Researcher: The target is a cupin domain-containing protein from Pseudomonadota, possibly a single domain of it: THYSATQGDFDCGIWACEPGAWRIAFPAGKEEFFHVISGRLRITDAEGVAREFGPGDACVIPAGFEGVFEVIEPVRKHFVVLDRAAGTAR

The starting minibinder is: GIEIREYRVTVRDKDGNVLRVFEVEMPDSPDVRNKLFKITISQIGFSFSDEEEFKKEYILEIVRLN

Modelled complex:
């Protein structure tokens, strides 16, 4: 790959969480794809626009996103997180 | 091969109050703690958190469940 060898900023897995809510803020170089396996979650952007996601739904949280992430029903989701470094492959 | 492990991540404030708990299932690797830290800090708004700054306010606990 062309990724820098110092740290691969490509991570994926399954994330699980009981109900709760918290703020999220993605830096300019971070993006996340997720696909909900079970449960239900809601993402509310800085303008107050809410979107809900249940089993089978997918979303990309774009770089720079700020808002509230809420787990409504116990969630399991596939996730892929990319965090682009300004450096380059060595 | 690749070993998939389940981790419980708990964030506490300096008074010991639990602020967040979640689980992550991902490949085991020598740098998995750093990866779990990065997943955690996105929830509190740092793009490029200095771990030393994080530790001034929070405690990160990681427990492998399997």
């Amino acid at each position: 790959t062309h990724y820098s060898a110092t740290q691969g900023d490509f991570d994926c897995g399954i994330w699980a969480c009981e109900p709760g809510a918290w703020r999220i803020a993605f830096p300019a170089g971070k993006e996340e794809f997720f696909h909900v396996i079970s449960g239900r979650l809601r993402i509310t952007d800085a303008e107050g626009v809410a979107r809900e996601f249940g089993p089978g739904d997918a979303c990309v949280i774009p770089a720079g996103f700020e808002g509230v992430f809420e787990v409504i029903e116990p969630v399991r989701k596939h996730f892929v997180v990319l965090d682009r470094a300004a450096g380059t492959a060595r | 091969g690749i070993e998939i492990r389940e981790y419980r991540v708990t964030v506490r404030d300096k008074d010991g109050n639990v602020l967040r708990v979640f689980e992550v299932e991902m490949p085991d690797s020598p740098d998995v703690r750093n990866k779990l830290f990065k997943i955690t800090i996105s929830q509190i708004g740092f793009s490029f958190s200095d771990e030393e700054e994080f530790k001034k306010e929070y405690i990160l606990e990681i427990v492998r469940l399997n």

Modeller: All structures and changes in binding described here are predictions, and none is a measurement.

Researcher: The first binder mutant has proline in place of Phe22 and arginine in place of Lys35. What happens?

Modeller: The predicted effect is strongly negative. In the starting design, loop residue Phe22 rests on the target's Trp15 and Cys17, and Lys35, in the first helix, forms a salt bridge with the target's Asp11. The mutant has no reliable placement, so neither substitution can be singled out.

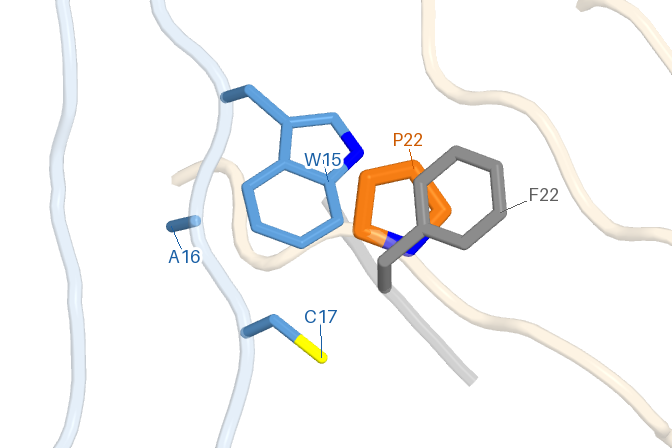
Proline in place of Phe22, overlaid on the earlier pose by target Trp15 and Cys17, with the old side chain gray, the new orange and target residues blue. Throughout, dashed lines are the polar contacts of just the one model drawn; the text follows the consensus of the predictions, so the two can differ.

Researcher: What about tyrosine in place of Phe22, serine in place of Asp31, glutamine in place of Asn34 and tyrosine in place of Gly45?

Modeller: The modelled interaction gets weaker. Tyr22 keeps the phenylalanine's partners, and loop residue Tyr45 adds packing against target residues Arg23 to Ala25. Positions 31 and 34 contribute little before or after, so the contacts leave the decline unexplained.

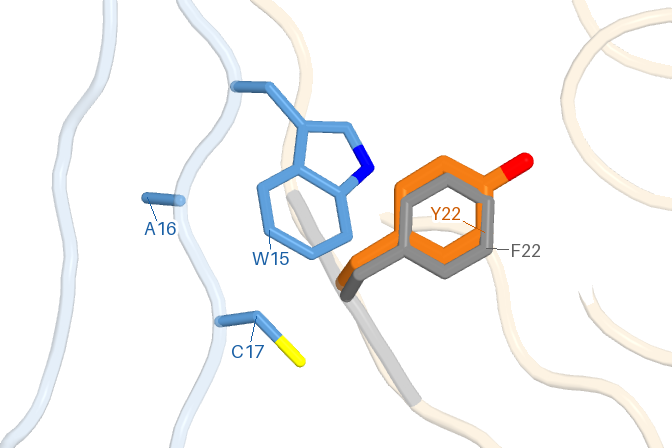
Tyrosine in place of Phe22, with target Trp15, Ala16 and Cys17.

Researcher: And phenylalanine in place of Glu25, with leucine in place of Ile39?

Modeller: That is expected to reduce affinity sharply. Phe25, on the binder's second strand, keeps the backbone hydrogen bond and packing with target Ile14, and helical Leu39 still meets target Phe79. The binder shifts, however, perhaps to accommodate the new side-chain shapes.

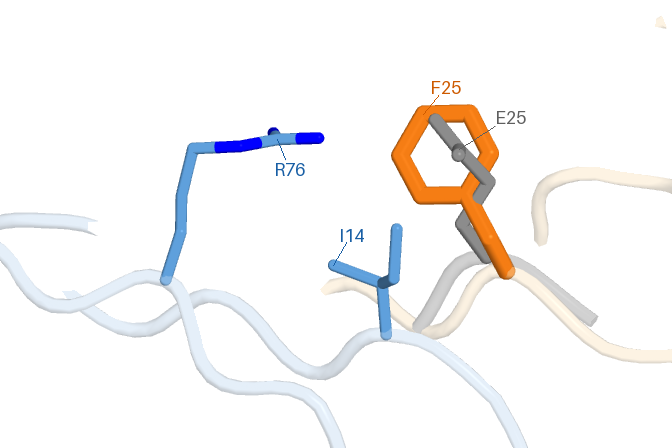
Phenylalanine in place of Glu25, with target Ile14 and Arg76.

Researcher: How about methionine in place of Glu23 and tryptophan in place of Ser47?

Modeller: Predicted binding is about the same. Strand position 23 bonds to target Ala16 through its backbone, which methionine preserves. Loop residue Trp47 reaches target Pro27, and the binder's Gly45 gains a backbone bond to target Arg23, without a net benefit.

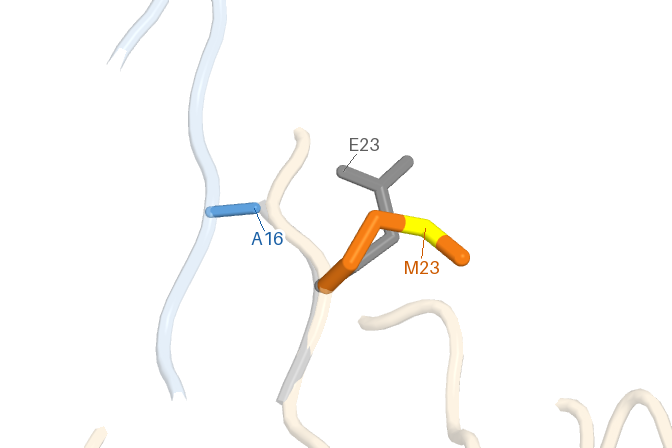
Methionine in place of Glu23, with target Ala16.

Researcher: Take arginine in place of Glu25, methionine in place of Gln43 and aspartate in place of Ser47.

Modeller: The predicted effect is neutral. Arg25 keeps the backbone bond to target Ile14 but loses the packing. In the first helix, Gln43 lies against target Trp22, whereas Met43 makes a backbone hydrogen bond to it and packs against target Trp15 and Phe79. Gains and losses may cancel, and Asp47 has no lasting contact.

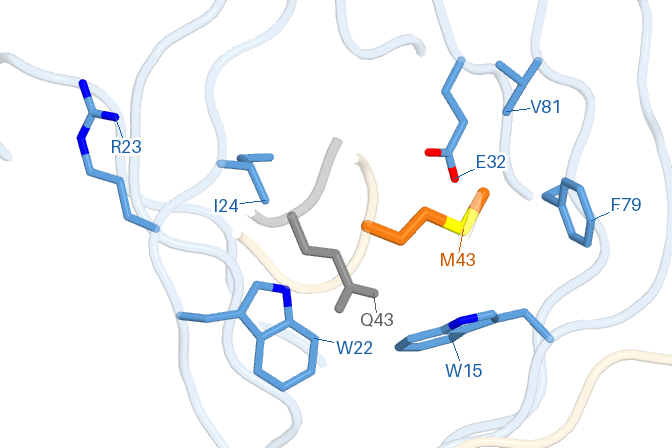
Methionine in place of Gln43, among target residues including Trp15, Trp22 and Phe79.

Researcher: What comes of leucine in place of Phe22, lysine in place of Glu25, glutamate in place of Lys35 and threonine in place of Ser42?

Modeller: The modelled interaction gets much weaker, with no dependable pose. Glu35 would put a negative charge near target Asp11, a plausible source of repulsion. But the other substitutions also alter contact residues, including helical Ser42, which lies against target Lys30.

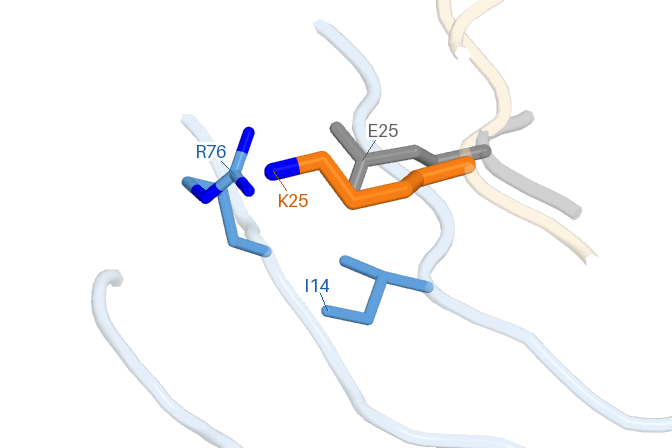
Lysine in place of Glu25, with target Ile14 and Arg76.

Researcher: Consider leucine in place of Arg20, tyrosine in place of Met26, histidine in place of Lys35 and isoleucine in place of Gly45.

Modeller: Affinity is expected to fall. Loop residue Leu20 still rests on target Trp22, strand residue Tyr26 gains a hydrogen bond to target Asp11, and Ile45 gains contacts with target Arg23 and Ile24. His35, mostly uncharged, trades the Asp11 salt bridge for a hydrogen bond, which may outweigh those additions.

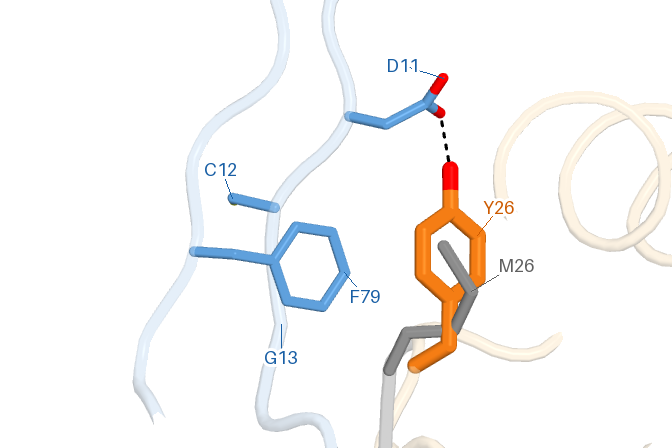
Tyrosine in place of Met26, with target Asp11, Cys12, Gly13 and Phe79.

Researcher: And methionine in place of Phe22, asparagine in place of Lys35 and alanine in place of Gly45?

Modeller: The predicted effect is heavily negative, and the binder's position becomes uncertain. Asparagine cannot form the salt bridge to target Asp11, though losing the ring at 22 or the glycine's flexibility could also matter.

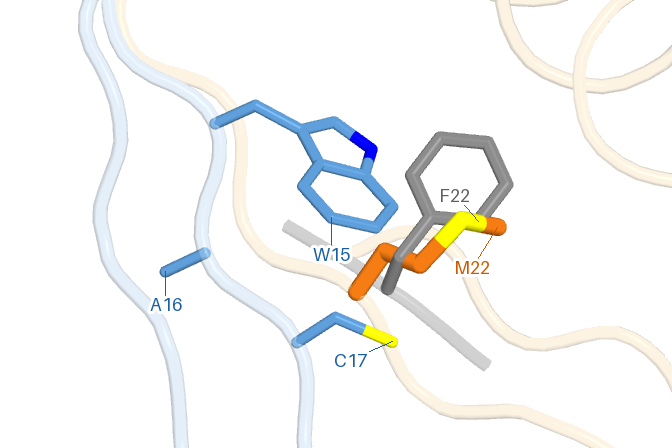
Methionine in place of Phe22, with target Trp15, Ala16 and Cys17.

Researcher: What about aspartate in place of Glu23, histidine in place of Lys35 and aspartate in place of Gly45?

Modeller: This mutant is expected to reduce affinity greatly. There is no trustworthy pose to inspect, but position 35 again loses its dependable positive charge, and aspartate generally suits a strand poorly.

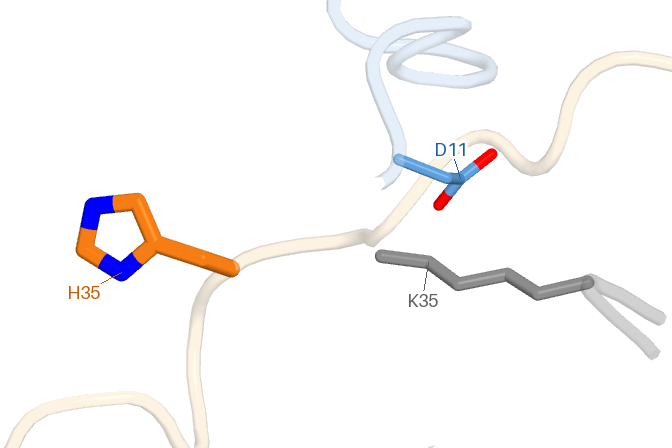
Histidine in place of Lys35, overlaid on the earlier pose by target Asp11.

Researcher: Suppose we have threonine in place of Arg20, tyrosine in place of Phe22, glutamate in place of Val24 and aspartate in place of Glu25.

Modeller: The modelled interaction weakens drastically, leaving no convincing placement. Strand residue Val24 sits against target Phe79, where a charge would probably be costly. With all these substitutions in the stretch that meets the target's strand, that is only one candidate.

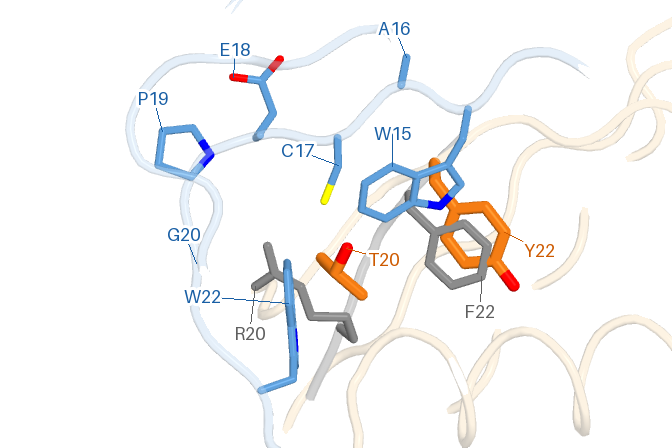
Threonine in place of Arg20 and tyrosine in place of Phe22, with target Trp15, Cys17 and Trp22.

Researcher: How does the binder take lysine in place of Asp31 and threonine in place of Ile44?

Modeller: The predicted effect is severely negative, with no settled pose. Both are loop positions: Asp31 has no lasting target contact, and Ile44 only grazes target Arg23. Those contacts do not explain the loss.

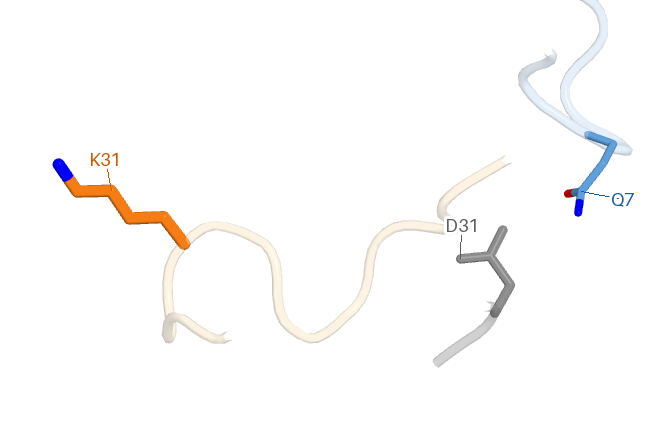
Lysine in place of Asp31, overlaid on the earlier pose with target Gln7.

Researcher: And tyrosine in place of Arg20, aspartate in place of Glu23, arginine in place of Gln43 and arginine in place of Ser47?

Modeller: Predicted binding weakens. Tyr20 and Asp23 retain their predecessors' contacts, and Arg47 finds no partner. Arg43 forms a salt bridge with target Glu32 but also comes close to target Lys77, so repulsion may spoil the gain.

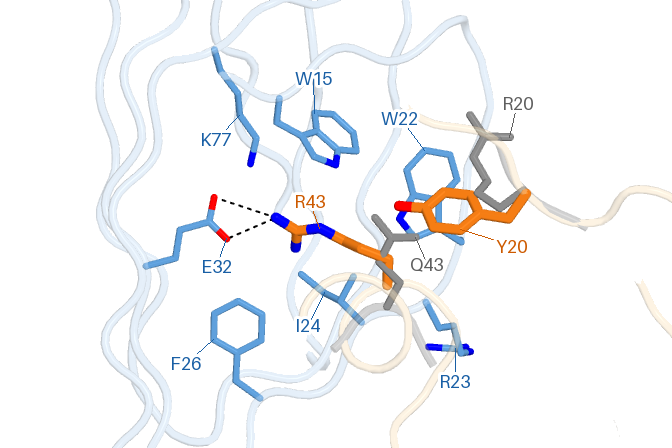
Arginine in place of Gln43 and tyrosine in place of Arg20, with target Trp22, Glu32 and Lys77.

Researcher: What of proline in place of Phe22, threonine in place of Glu23, glycine in place of Ser47 and lysine in place of Ser49?

Modeller: The predicted effect is positive, and this mutant replaces the starting design as the current lead. Pro22 packs against target Trp15 and Cys17, and Thr23, a good strand former, keeps the bond to target Ala16. Gly47 skims target Ala25, while loop residue Lys49 has no stable partner. Elsewhere, the binder's Met26 meets target Asp11 and its Gly45 bonds to target Arg23. No substitution can take sole credit, but proline at 22 is evidently tolerated here, unlike in the first mutant.

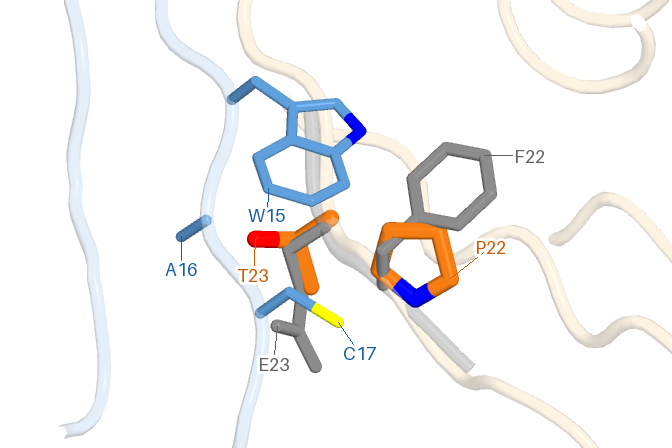
Proline in place of Phe22 and threonine in place of Glu23, with target Trp15, Ala16 and Cys17.

Researcher: On that lead, what about lysine in place of Leu19 and arginine in place of Lys35?

Modeller: The modelled interaction is essentially unchanged in strength, so the lead stays. Arginine's broad charged group bridges to target Asp9 as well as Asp11, and the binder's Ile39 now touches that Asp11. Loop position 19 has no regular contact either way.

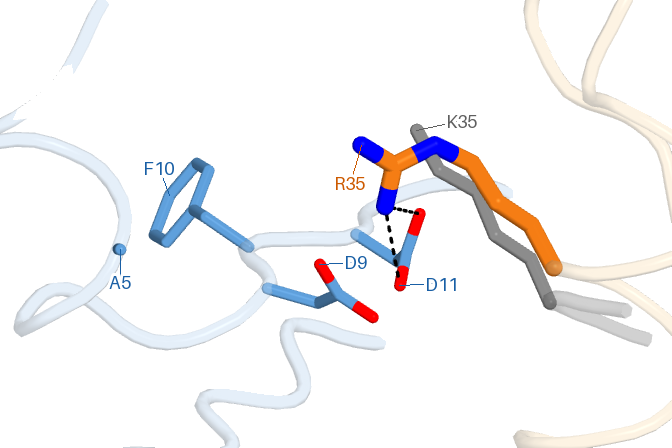
Arginine in place of Lys35, with target Asp9 and Asp11.

Researcher: Take tyrosine in place of Arg20, glutamine in place of Glu25, isoleucine in place of Pro27 and tryptophan in place of Phe46.

Modeller: A large drop in affinity is expected, and no pose is well supported. In the current lead, Glu25 has a salt bridge with target Arg76, which glutamine cannot make. Strand residue Pro27 and loop residue Phe46 have little target contact, though replacing them might disturb the binder's own shape.

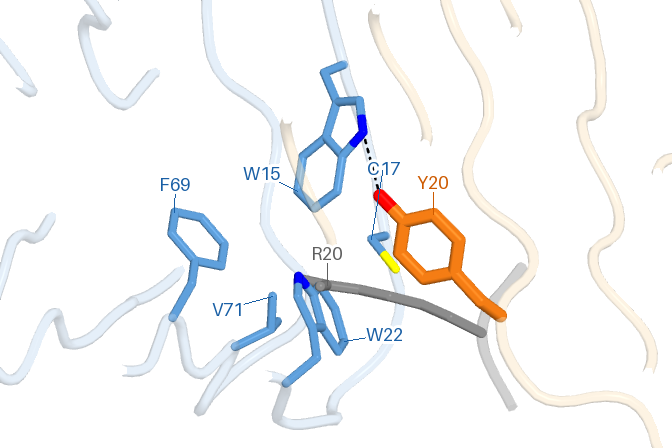
Tyrosine in place of Arg20, with target Trp15, Cys17 and Trp22.

Researcher: What happens with arginine in place of Glu25, alanine in place of Asp31 and arginine in place of Lys35?

Modeller: The modelled interaction gets much stronger, making this the current lead. Arg35 pairs with target Asp9 and Asp11. The binder's Ile39 gains contact with target Asp11, Gln43 with target Lys77, and Ile44 with target Trp15, while the Met26 and Gly45 contacts go. Arg25 keeps only its backbone bond, so losing the salt bridge is tolerable here. Ala31 has no steady contact, and Arg35 brought no net gain with Lys19, so the benefit may depend on the combination.

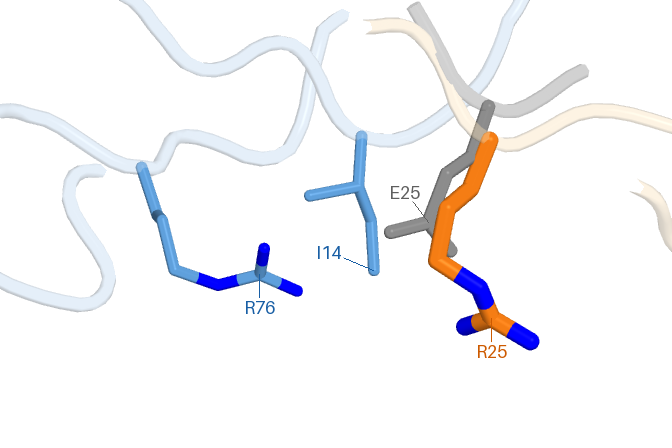
Arginine in place of Glu25, with target Ile14 and Arg76.

Researcher: From there, what about glutamine in place of Arg25, lysine in place of Arg35, valine in place of Ile39 and phenylalanine in place of Gln43?

Modeller: The predicted effect is very negative, with no credible placement. The lead's Gln43 hydrogen-bonds to target Glu32 and Lys77, which a phenyl ring cannot do. Valine may also fall short of target Phe79, and lysine may lose the bridge to target Asp9.

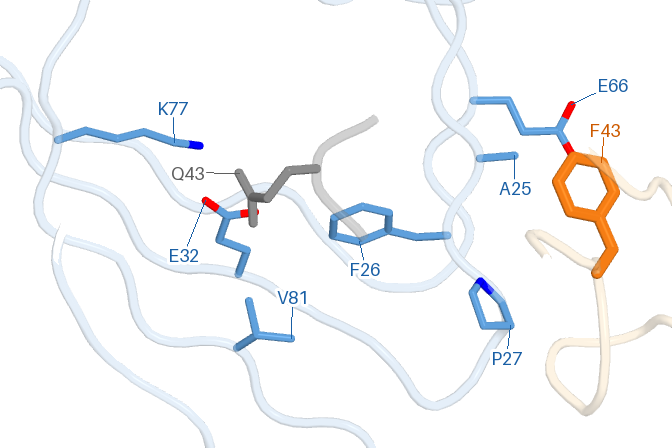
Phenylalanine in place of Gln43, overlaid on the earlier pose by target Glu32 and Lys77.

Researcher: And glutamate in place of Arg25, with aspartate in place of Glu57?

Modeller: This is expected to enhance affinity, and it becomes the current lead. Glu25 regains its packing on target Ile14 and its salt bridge with target Arg76. Position 57, in the second helix, makes no sustained contact, so the restored charge pair is the likelier cause. That suggests the earlier gain came despite Arg25.

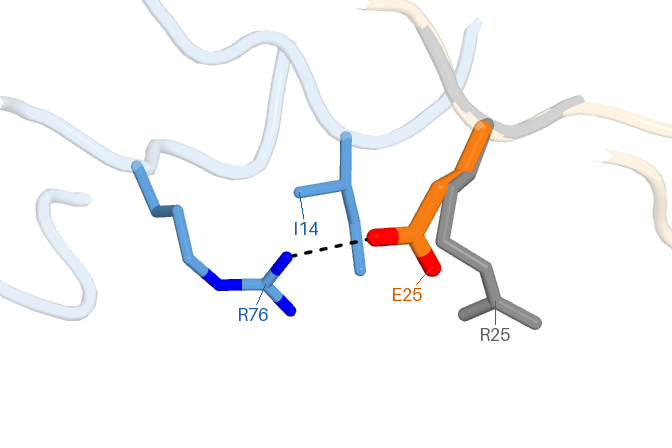
Glutamate in place of Arg25, with target Ile14 and Arg76.

Researcher: What about methionine in place of Pro22, phenylalanine in place of Glu25, tryptophan in place of Gly45 and glutamate in place of Phe46?

Modeller: The modelled interaction gets far weaker and lacks a reliable pose. Phe25 cannot pair with target Arg76, and Glu46 removes a ring that now rests on target Trp22. Bulk at 45 or flexibility at 22 could contribute too.

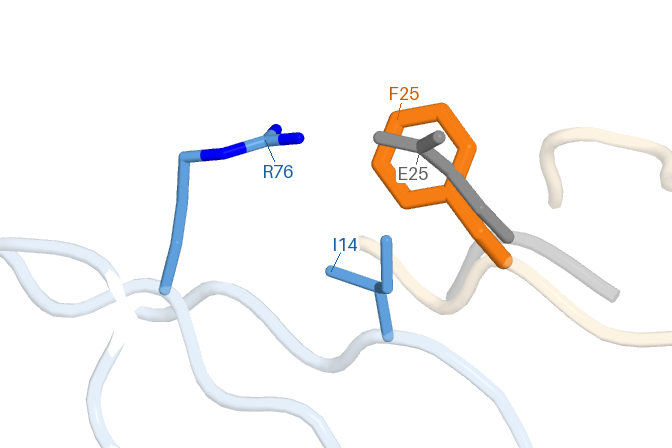
Phenylalanine in place of Glu25, with target Ile14 and Arg76.

Researcher: Which design comes out best, and what does this target want from a binder?

Modeller: The lead with Glu25 restored is best, with far stronger predicted binding than the start. It carries forward Pro22, Thr23, Ala31, Arg35, Gly47, Lys49 and Asp57: GIEIREYRVTVRDKDGNVLRVPTVEMPDSPAVRNRLFKITISQIGFGFKDEEEFKKDYILEIVRLN

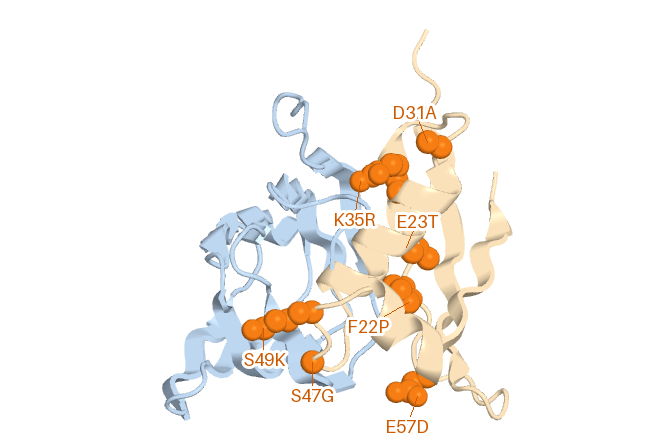
The final complex, with the target pale blue, the binder pale orange and side chains that differ from the start as orange spheres.

Modeller: The predictions favor a binder strand whose backbone pairs with target Ala16 and Ile14 through positions 23 and 25. Around it they favor nonpolar packing: Pro22 on target Trp15 and Cys17, Val24 and Ile39 on target Phe79, and Ile44 and Phe46 on target Trp22, which the binder's Arg20 also covers. The backbone at binder positions 46 and 47 bonds to target Arg23.

They also favor matched polar groups: glutamate at 25 for target Arg76, arginine at 35 for target Asp9 and Asp11, serine at 42 for target Lys30, and neutral glutamine at 43 between target Glu32 and Lys77. In the final model, the binder's Lys49 and Glu53 also pair with target Glu66 and Arg90, respectively.

The predictions argue against losing the positive charge at 35, replacing Gly45, or placing phenylalanine at 25, charge at 24, or arginine or phenylalanine at 43. Each of these came with other substitutions, so the individual warnings remain inferences.